A nanobody against a FixH family protein

The starting design was a 122-residue nanobody (VHH), modelled against a FixH family protein from Actinomycetota, or possibly one domain of it. All structures were computed, as was every judgement of whether a mutation helped, hurt or left binding alone; nothing was measured.

Target sequence: MVVSEPDPAYDVELQDIPSTRVIAYRLAVTRNGEPVTGAQVCLSADMTGMSAMGVTDDAVEVDTGIYEVAVRFAMAGPWDGTVLVSEGGAEPIAVPLSFDVSR

Starting design: QVQLQESGGGLVQAGGSLRLSCAASGTTYSIYVMGWYRQAPGKERELVAGIFSDGSARPADSVKGRFTISRDNAKNTVYLQMNSLKPEDTAVYYCAVVVEDPVTGDPVGDYWGQGTQVTVSS

This is the structural model for those sequences.
Amino acid sequence: MVVSEPDPAYDVELQDIPSTRVIAYRLAVTRNGEPVTGAQVCLSADMTGMSAMGVTDDAVEVDTGIYEVAVRFAMAGPWDGTVLVSEGGAEPIAVPLSFDVSR
Amino acid sequence: QVQLQESGGGLVQAGGSLRLSCAASGTTYSIYVMGWYRQAPGKERELVAGIFSDGSARPADSVKGRFTISRDNAKNTVYLQMNSLKPEDTAVYYCAVVVEDPVTGDPVGDYWGQGTQVTVSS
């Protein structure tokens, strides 16, 4: 059984303002302040208080430690997400990411 | 420019029902999702329900089982059937649509109506 656990060494920063009108989003992934390159990165998110509105996408590294996902946030409001990061095929770690999606 | 015309709000006793309607006009874009938000006094605006163009309905957990969202694509109209109303449902209800470019599929606009008042008395 795989349990994705938080790891305080990892940080993820969403570099674009989430919006119902934007589909491409960059995630800066660092470990102890250093860019994480060559990782498998996945974003999953759901609207707070509403199941089945969720999005998920496997990211593509577009620059050193910068990962791009293509997701469509269908409606504005608060969303709860998780970024899974796996280096070298290791068990993924989970980085929680909560944000407000604007119009 | 998309115009949204909401109707169906009003005053109702607890346990009663109301049906909200919202017609969208003024656009050549495809309407990707239609929905309803509400805002009670002193609270933040919250999602009530959304519905995709294929008819897939997504009610918020707080209203699931009591509210039903539906959509008539030929009329670009979304409906919210509100049953078993409670005083806590008192709010201004806002219609919203997200439109997309019919060629690229990109979301290009997110429009909200002026709102309609729903008041549920005990």

Numbering runs sequentially along each chain, without an antibody scheme. The nanobody sat mainly against target loops. Its Val33 in CDR1 and framework residues Tyr37 and Leu47 gathered around the target's Met75, while Phe52 and Arg58 in CDR2 lay against the target's Met53. From CDR3, Glu100 formed a salt bridge with the target's Arg72, and Pro107 and Asp110 reached the target's loop around Thr20. This served as the first working design.

1. The first design put glutamate in place of Tyr32 and lysine in place of Arg58. Tyr32 had packed on the target's Arg72 and Ala74, while Arg58 had lain against its Ala52 and Met53 and hydrogen-bonded to the Ala52 backbone. Predicted binding was much weaker, and the starting design was kept. No reliable pose emerged, so losing the aromatic ring was a plausible but unisolated cause.

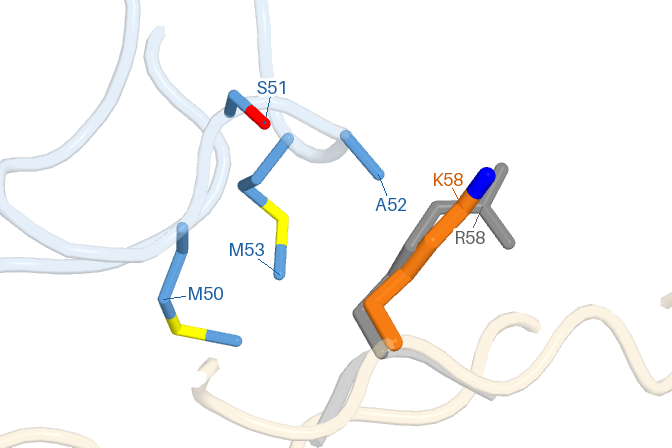
Lysine in place of Arg58 near the target's Met50, Ala52 and Met53, with the old side chain gray, the new one orange and target residues blue. Each close-up shows one of several predicted models, with close polar atoms joined by dashes; the text counts only contacts that most of the models share.

2. Tyrosine went in place of Val33, with asparagine in place of both Gly105 and Val108. Val33 had packed on the target's Met75, the Gly105 backbone had hydrogen-bonded to its Arg72, and Val108 had grazed its Arg21. This design was predicted to bind far more weakly and was set aside. It could not be placed with confidence; tyrosine may have crowded the methionine, or the asparagines may have reshaped CDR3.

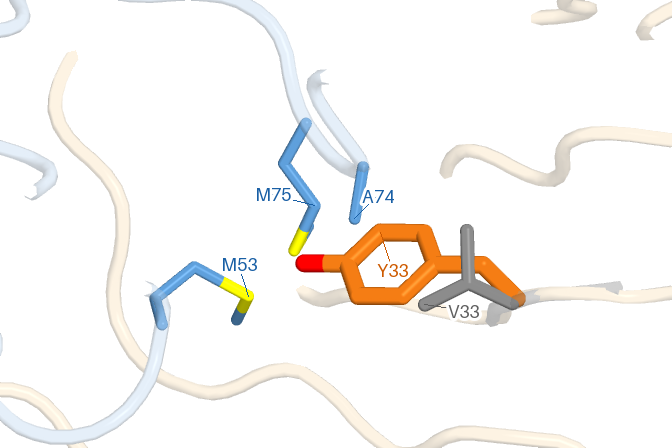
Tyrosine in place of Val33, with the target's Met53, Ala74 and Met75.

3. This design had arginine in place of Tyr32, proline in place of Val33 and aspartate in place of Arg58. The old residues had met the target at Arg72 and Ala74, at Met75, and at Ala52 and Met53, respectively. The combination was predicted to weaken binding and was dropped. In a changed pose, Pro33 packed on the target's Met53, Ala74 and Met75, but Arg32 only brushed Met75 and Asp58 held no lasting contact. The new charges probably suited this largely nonpolar patch poorly.

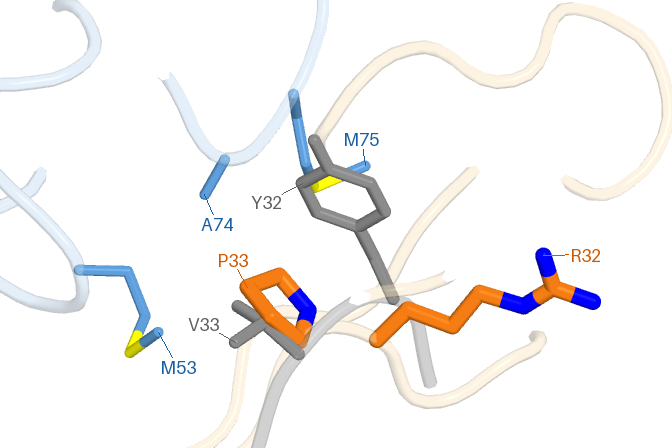
Proline in place of Val33 and arginine in place of Tyr32, with the target's Met53, Ala74 and Met75.

4. Alanine was tried in place of Arg58, with isoleucine in place of both Gly105 and Asp106. Arg58 and Gly105 had supplied hydrogen bonds to the target's Ala52 and Arg72, respectively, and Asp106 had only skimmed its Ile23 and Arg72. Predicted binding was stronger, and this became the working design. Ala58 packed on the target's Met50 as well as Ala52 and Met53, whereas the isoleucines made only glancing contact. Both hydrogen bonds disappeared, along with some packing by Tyr32, Val33 and Pro107. A small nonpolar residue may have fitted better between the methionines, though no mutation could be credited alone.

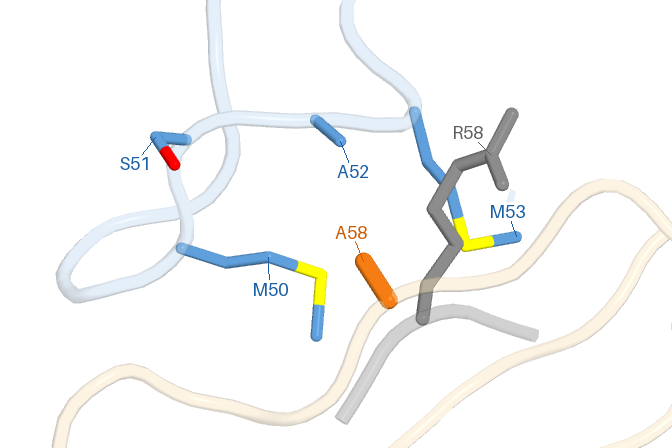
Alanine in place of Arg58, with the target's Met50, Ala52 and Met53.

5. Next came tyrosine in place of Val33, tryptophan in place of Ile51 and isoleucine in place of Ala58. Val33 had now been resting on the target's Ala74, Ile51 had grazed its Met53, and Ala58 had packed on its Met50, Ala52 and Met53. The mutations were predicted to be very damaging and were discarded. No convincing pose was found. Every replacement added bulk, which may have exceeded the available room.

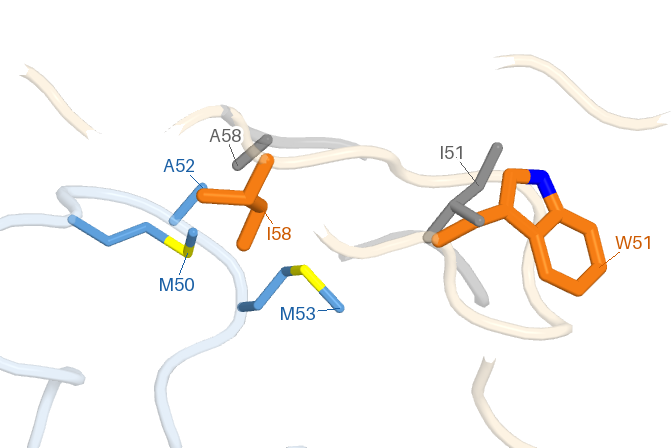
Isoleucine in place of Ala58 and tryptophan in place of Ile51, with the target's Met50, Ala52 and Met53.

6. Glycine returned in place of Ile105, alongside glutamine in place of Asp110. Ile105 had lightly touched the target's Arg72; Asp110 had hydrogen-bonded to its Thr20 and packed on its Arg21 and Arg103. The design was predicted to bind more tightly and became the working design, carrying Ala58 and Ile106 forward. Gly105 recovered its backbone hydrogen bond to Arg72. Gln110 bonded to Thr20 through its own backbone, hydrogen-bonded to the backbone of the target's Ala76, and packed on Ala76 and Arg103. The binder's Val33 and Val98 also gained packing on the target's Met75. Glutamine is longer than aspartate and can donate a hydrogen bond, which probably let it reach Ala76, but the restored glycine may have shared the credit.

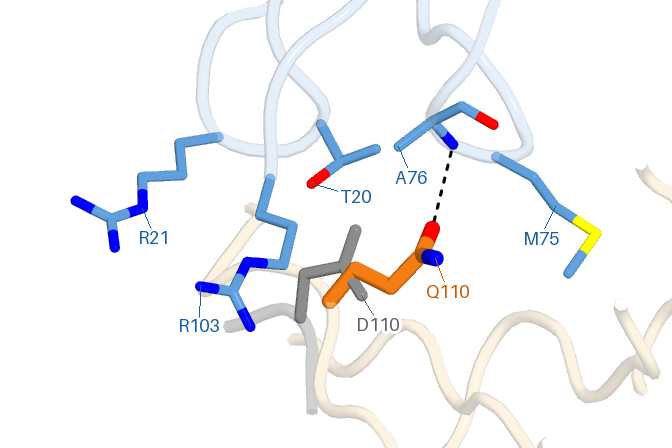
Glutamine in place of Asp110, with the target's Thr20, Ala76 and Arg103.

7. Histidine stood in place of Ala58 and tyrosine in place of Pro59. The alanine had packed on the target's Met50, Ala52 and Met53, and the proline had brushed Met50. Predicted binding was far weaker, so neither was kept. His58 hydrogen-bonded to the Ala52 backbone but gave up Met50, which Tyr59 only grazed. The binder's Val33 and Asp61 also lost packing on the target's Ala74 and Gly49, respectively. The added hydrogen bond apparently did not make up for a looser fit.

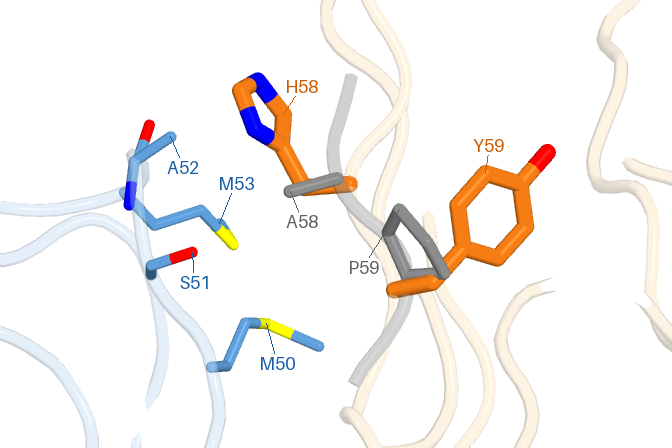
Histidine in place of Ala58 and tyrosine in place of Pro59, with the target's Met50, Ala52 and Met53.

8. Two binder glycines changed, with glutamine in place of Gly35 and aspartate in place of Gly50. Both had lightly touched the target's Met75, and Gly50 had also skimmed its Met50 and Met53. The pair was predicted to weaken binding greatly and was dropped. No dependable pose remained. The glycines probably left space for the methionines, where polar or charged groups would be costly to bury.

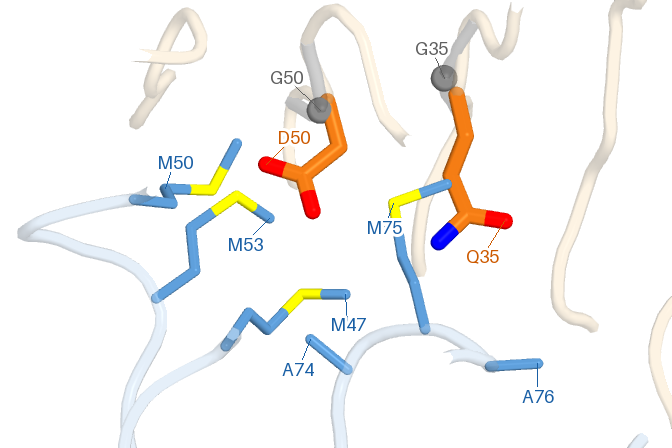
Aspartate in place of Gly50 and glutamine in place of Gly35, with the target's Met47, Met50, Met53 and Met75.

9. This design combined glutamate in place of Tyr32, arginine in place of Ala58 and glutamate in place of Gln110. Tyr32 had packed on the target's Arg72, Ala58 on its Met50, Ala52 and Met53, and Gln110 had linked its Thr20, Ala76 and Arg103. It was predicted to bind much more weakly, and the working design stood. Its placement was uncertain. Despite the nearby target arginines, the acids brought no evident benefit; glutamate's inability to donate a side-chain hydrogen bond to Ala76 may have contributed.

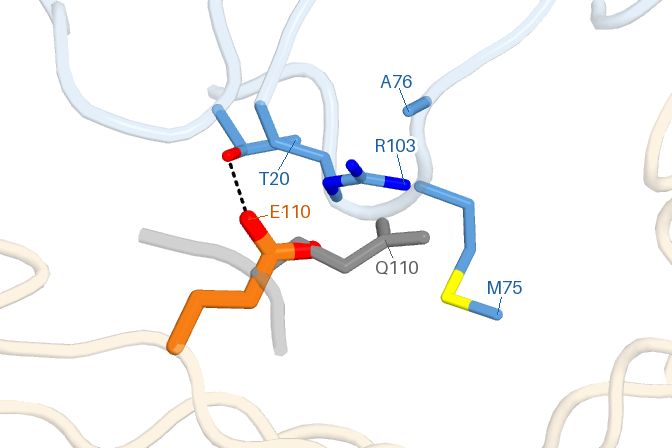
Glutamate in place of Gln110, with the target's Thr20, Ala76 and Arg103.

10. Leucine went in place of Phe52, valine in place of Ala58 and asparagine in place of Gly109. Phe52 had packed on the target's Met53 and Ala74, Ala58 on its Met50, Ala52 and Met53, and Gly109 had grazed its Thr20 and Arg21. Predicted binding was much weaker, and the mutations were abandoned. With no trustworthy pose the cause stayed open, though aromatic rings pack well against methionine and leucine may have been a poor substitute.

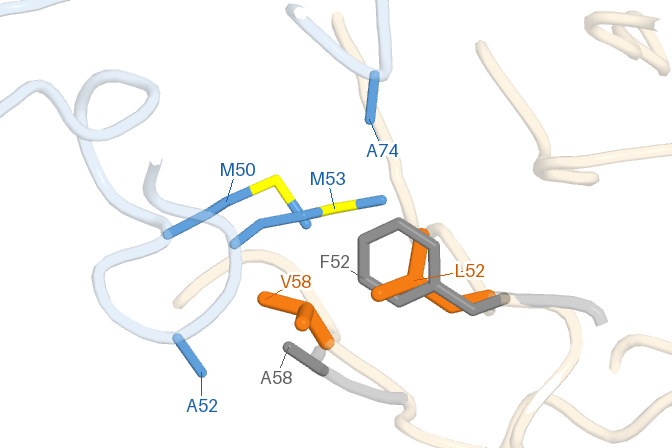
Valine in place of Ala58 and leucine in place of Phe52, with the target's Met50, Met53 and Ala74.

11. Tryptophan was introduced in place of Val33, with leucine in place of both Gly50 and Gly109. Val33 had packed on the target's Ala74 and Met75, while the glycines had skimmed its methionine cluster and its Thr20 and Arg21, respectively. The set was predicted to be severely damaging and was not kept. No clear pose formed, suggesting that even hydrophobic additions could overfill this hydrophobic site.

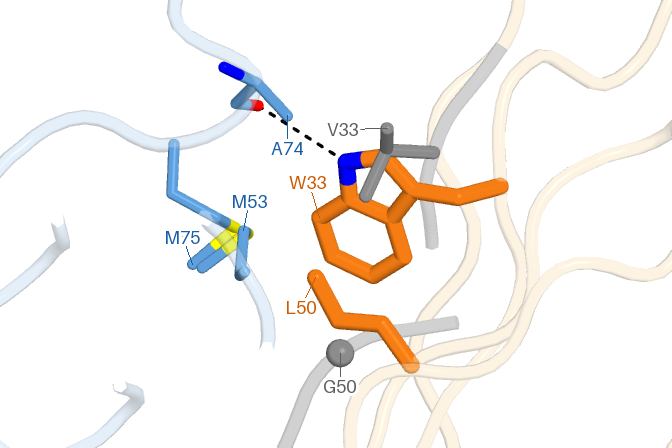
Tryptophan in place of Val33 and leucine in place of Gly50, with the target's Met53, Ala74 and Met75.

12. The design carried isoleucine in place of Gly50, which had brushed the target's methionines, and threonine in place of Gln110, which had hydrogen-bonded to the target's Thr20 and Ala76. It was predicted to bind far more weakly and was set aside. Ile50 packed on the target's Met47, Met50, Met53 and Met75, and the binder's Asp61 gained hydrogen bonds to the target's Ser51. However, the binder's Leu47 lost Met75, and its Ala58 lost Met50 and Ala52. The shorter Thr110 retained the target's Thr20 and Arg103 but missed Ala76. Isoleucine seemed to displace existing packing, although the lost Ala76 bond could also have mattered.

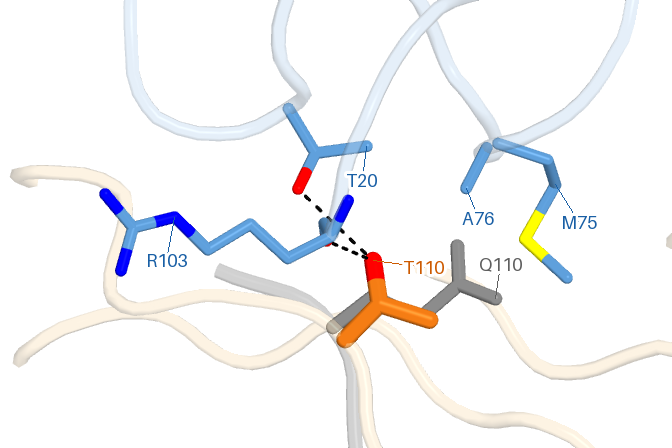
Threonine in place of Gln110, with the target's Thr20, Ala76 and Arg103.

13. Threonine in place of Gly105 was paired with aspartate in place of Pro107. The glycine backbone had bonded to the target's Arg72, and the proline had packed on its Arg21 and Ile23. Predicted binding was far weaker, leaving the working design unchanged. Thr105 merely grazed Arg72, and Asp107 brushed Arg21 without a salt bridge. The binder's Gln110 lost its bond to the target's Thr20, and Trp112 lost its packing on the target's Arg103. These wider losses suggested that CDR3 had shifted.

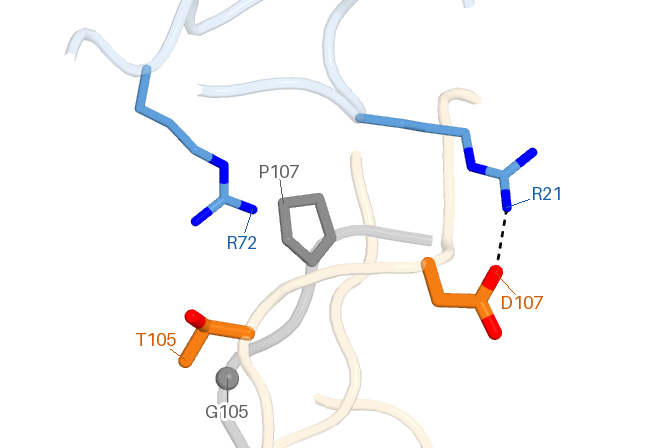
Aspartate in place of Pro107 and threonine in place of Gly105, with the target's Arg21 and Arg72.

14. Tryptophan was tried in place of Phe52 and isoleucine in place of Pro107. The old residues had packed on the target's Met53 and Ala74 and on its Arg21 and Ile23, respectively. Together the mutations were predicted to weaken binding sharply, and both were dropped. The nanobody had no well-defined position. Both sites stayed nonpolar, so side-chain shape or proline's backbone constraint probably mattered.

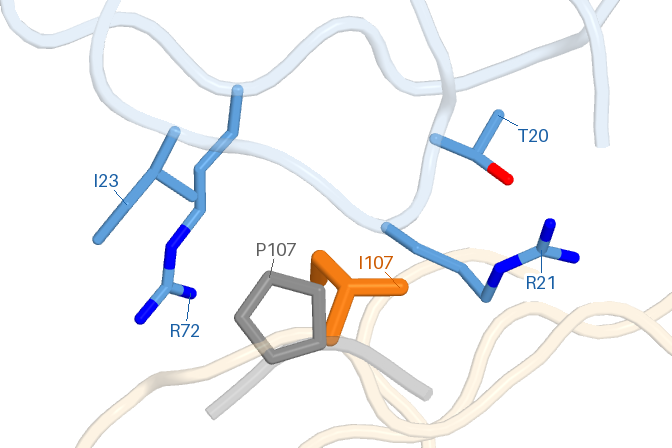
Isoleucine in place of Pro107, with the target's Arg21 and Ile23.

15. This design had aspartate in place of Ser56, which had made no lasting target contact, and valine in place of Glu100, the salt-bridge partner of the target's Arg72. It was predicted to bind more weakly and was not adopted. Asp56 likewise found no partner, and Val100 only grazed Arg72. The binder's Ala58 and Val98 lost packing on the target's Met50 and Met75, respectively. The missing salt bridge was the likeliest cause.

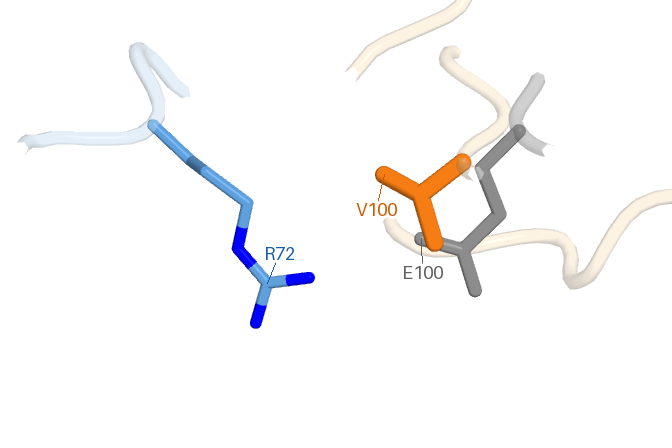
Valine in place of Glu100, with the target's Arg72.

16. Methionine went in place of Ile51, glutamine in place of Phe52 and serine in place of Gly109. Ile51 had skimmed the target's Met53, Phe52 had packed on its Met53 and Ala74, and Gly109 had brushed its Thr20 and Arg21. Predicted binding was much weaker, and the working design stayed. No credible pose resulted. A polar amide probably covered Met53 poorly, though the other mutations may have contributed.

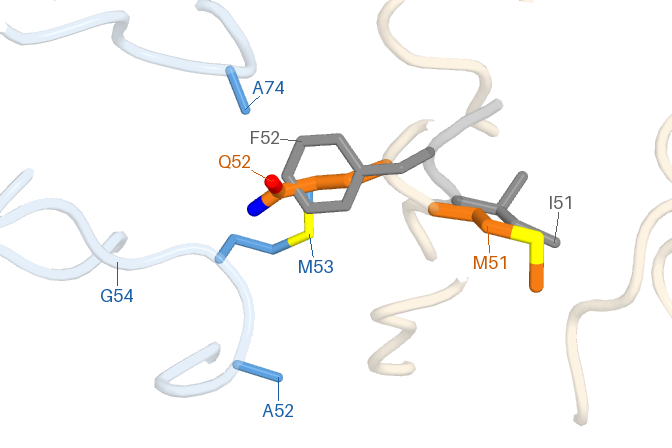
Glutamine in place of Phe52 and methionine in place of Ile51, with the target's Ala52, Met53 and Ala74.

17. Serine in place of Pro107 came with valine in place of Gly109. The proline had packed on the target's Arg21 and Ile23, and the glycine had lightly touched its Thr20 and Arg21. The pair was predicted to be very damaging and was discarded. The pose could not be established. Proline restricts a backbone and glycine allows unusual turns, so replacing both may have distorted CDR3.

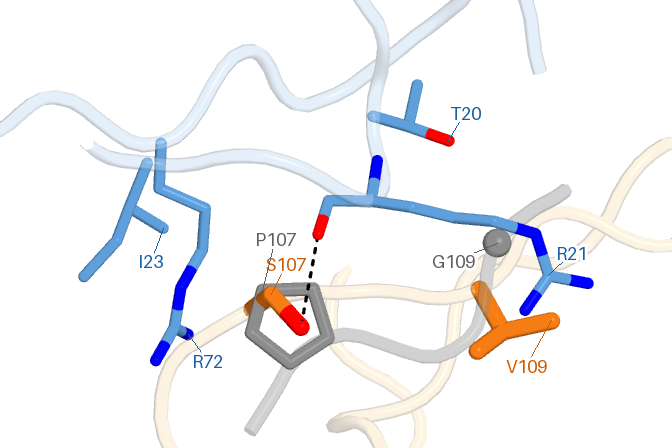
Serine in place of Pro107 and valine in place of Gly109, with the target's Thr20, Arg21 and Ile23.

Design 6 was the best overall. It differed from the start by alanine in place of Arg58, isoleucine in place of Asp106 and glutamine in place of Asp110. It was predicted to bind more tightly than the start, with moderate confidence in the modelled interface.

Final design: QVQLQESGGGLVQAGGSLRLSCAASGTTYSIYVMGWYRQAPGKERELVAGIFSDGSAAPADSVKGRFTISRDNAKNTVYLQMNSLKPEDTAVYYCAVVVEDPVTGIPVGQYWGQGTQVTVSS

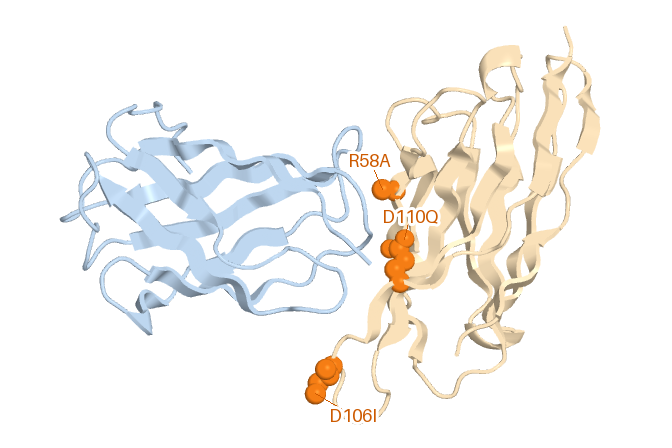
The whole final complex, with the target pale blue, the binder pale orange and side chains that differ from the start shown as orange spheres.

The predictions favored a close, mostly nonpolar fit around the target's Met47, Met50, Met53 and Met75. On the binder, that meant compact Val33 and Ala58, aromatic Phe52, packing from Tyr37, Leu47 and Val98, and room left by Gly35 and Gly50. Around this patch, they favored an acid at binder position 100 facing the target's Arg72, supported by Tyr32 and the Gly105 backbone, and a neutral amide at position 110 reaching the target's Ala76. Backbone hydrogen bonds from Asp61 to the target's Gly49 and from Tyr37 to the backbone of its Ala76 persisted, as did Trp112's packing on its Arg103. Pro107 and Gly109 appeared worth keeping beside the target's Thr20 loop, while the contacts gave Ile106 no clear role. The predictions argued against added bulk or charge among the methionines, and against replacing CDR3's proline and glycines. Because mutations always came in combination, these preferences for individual positions remained inferences.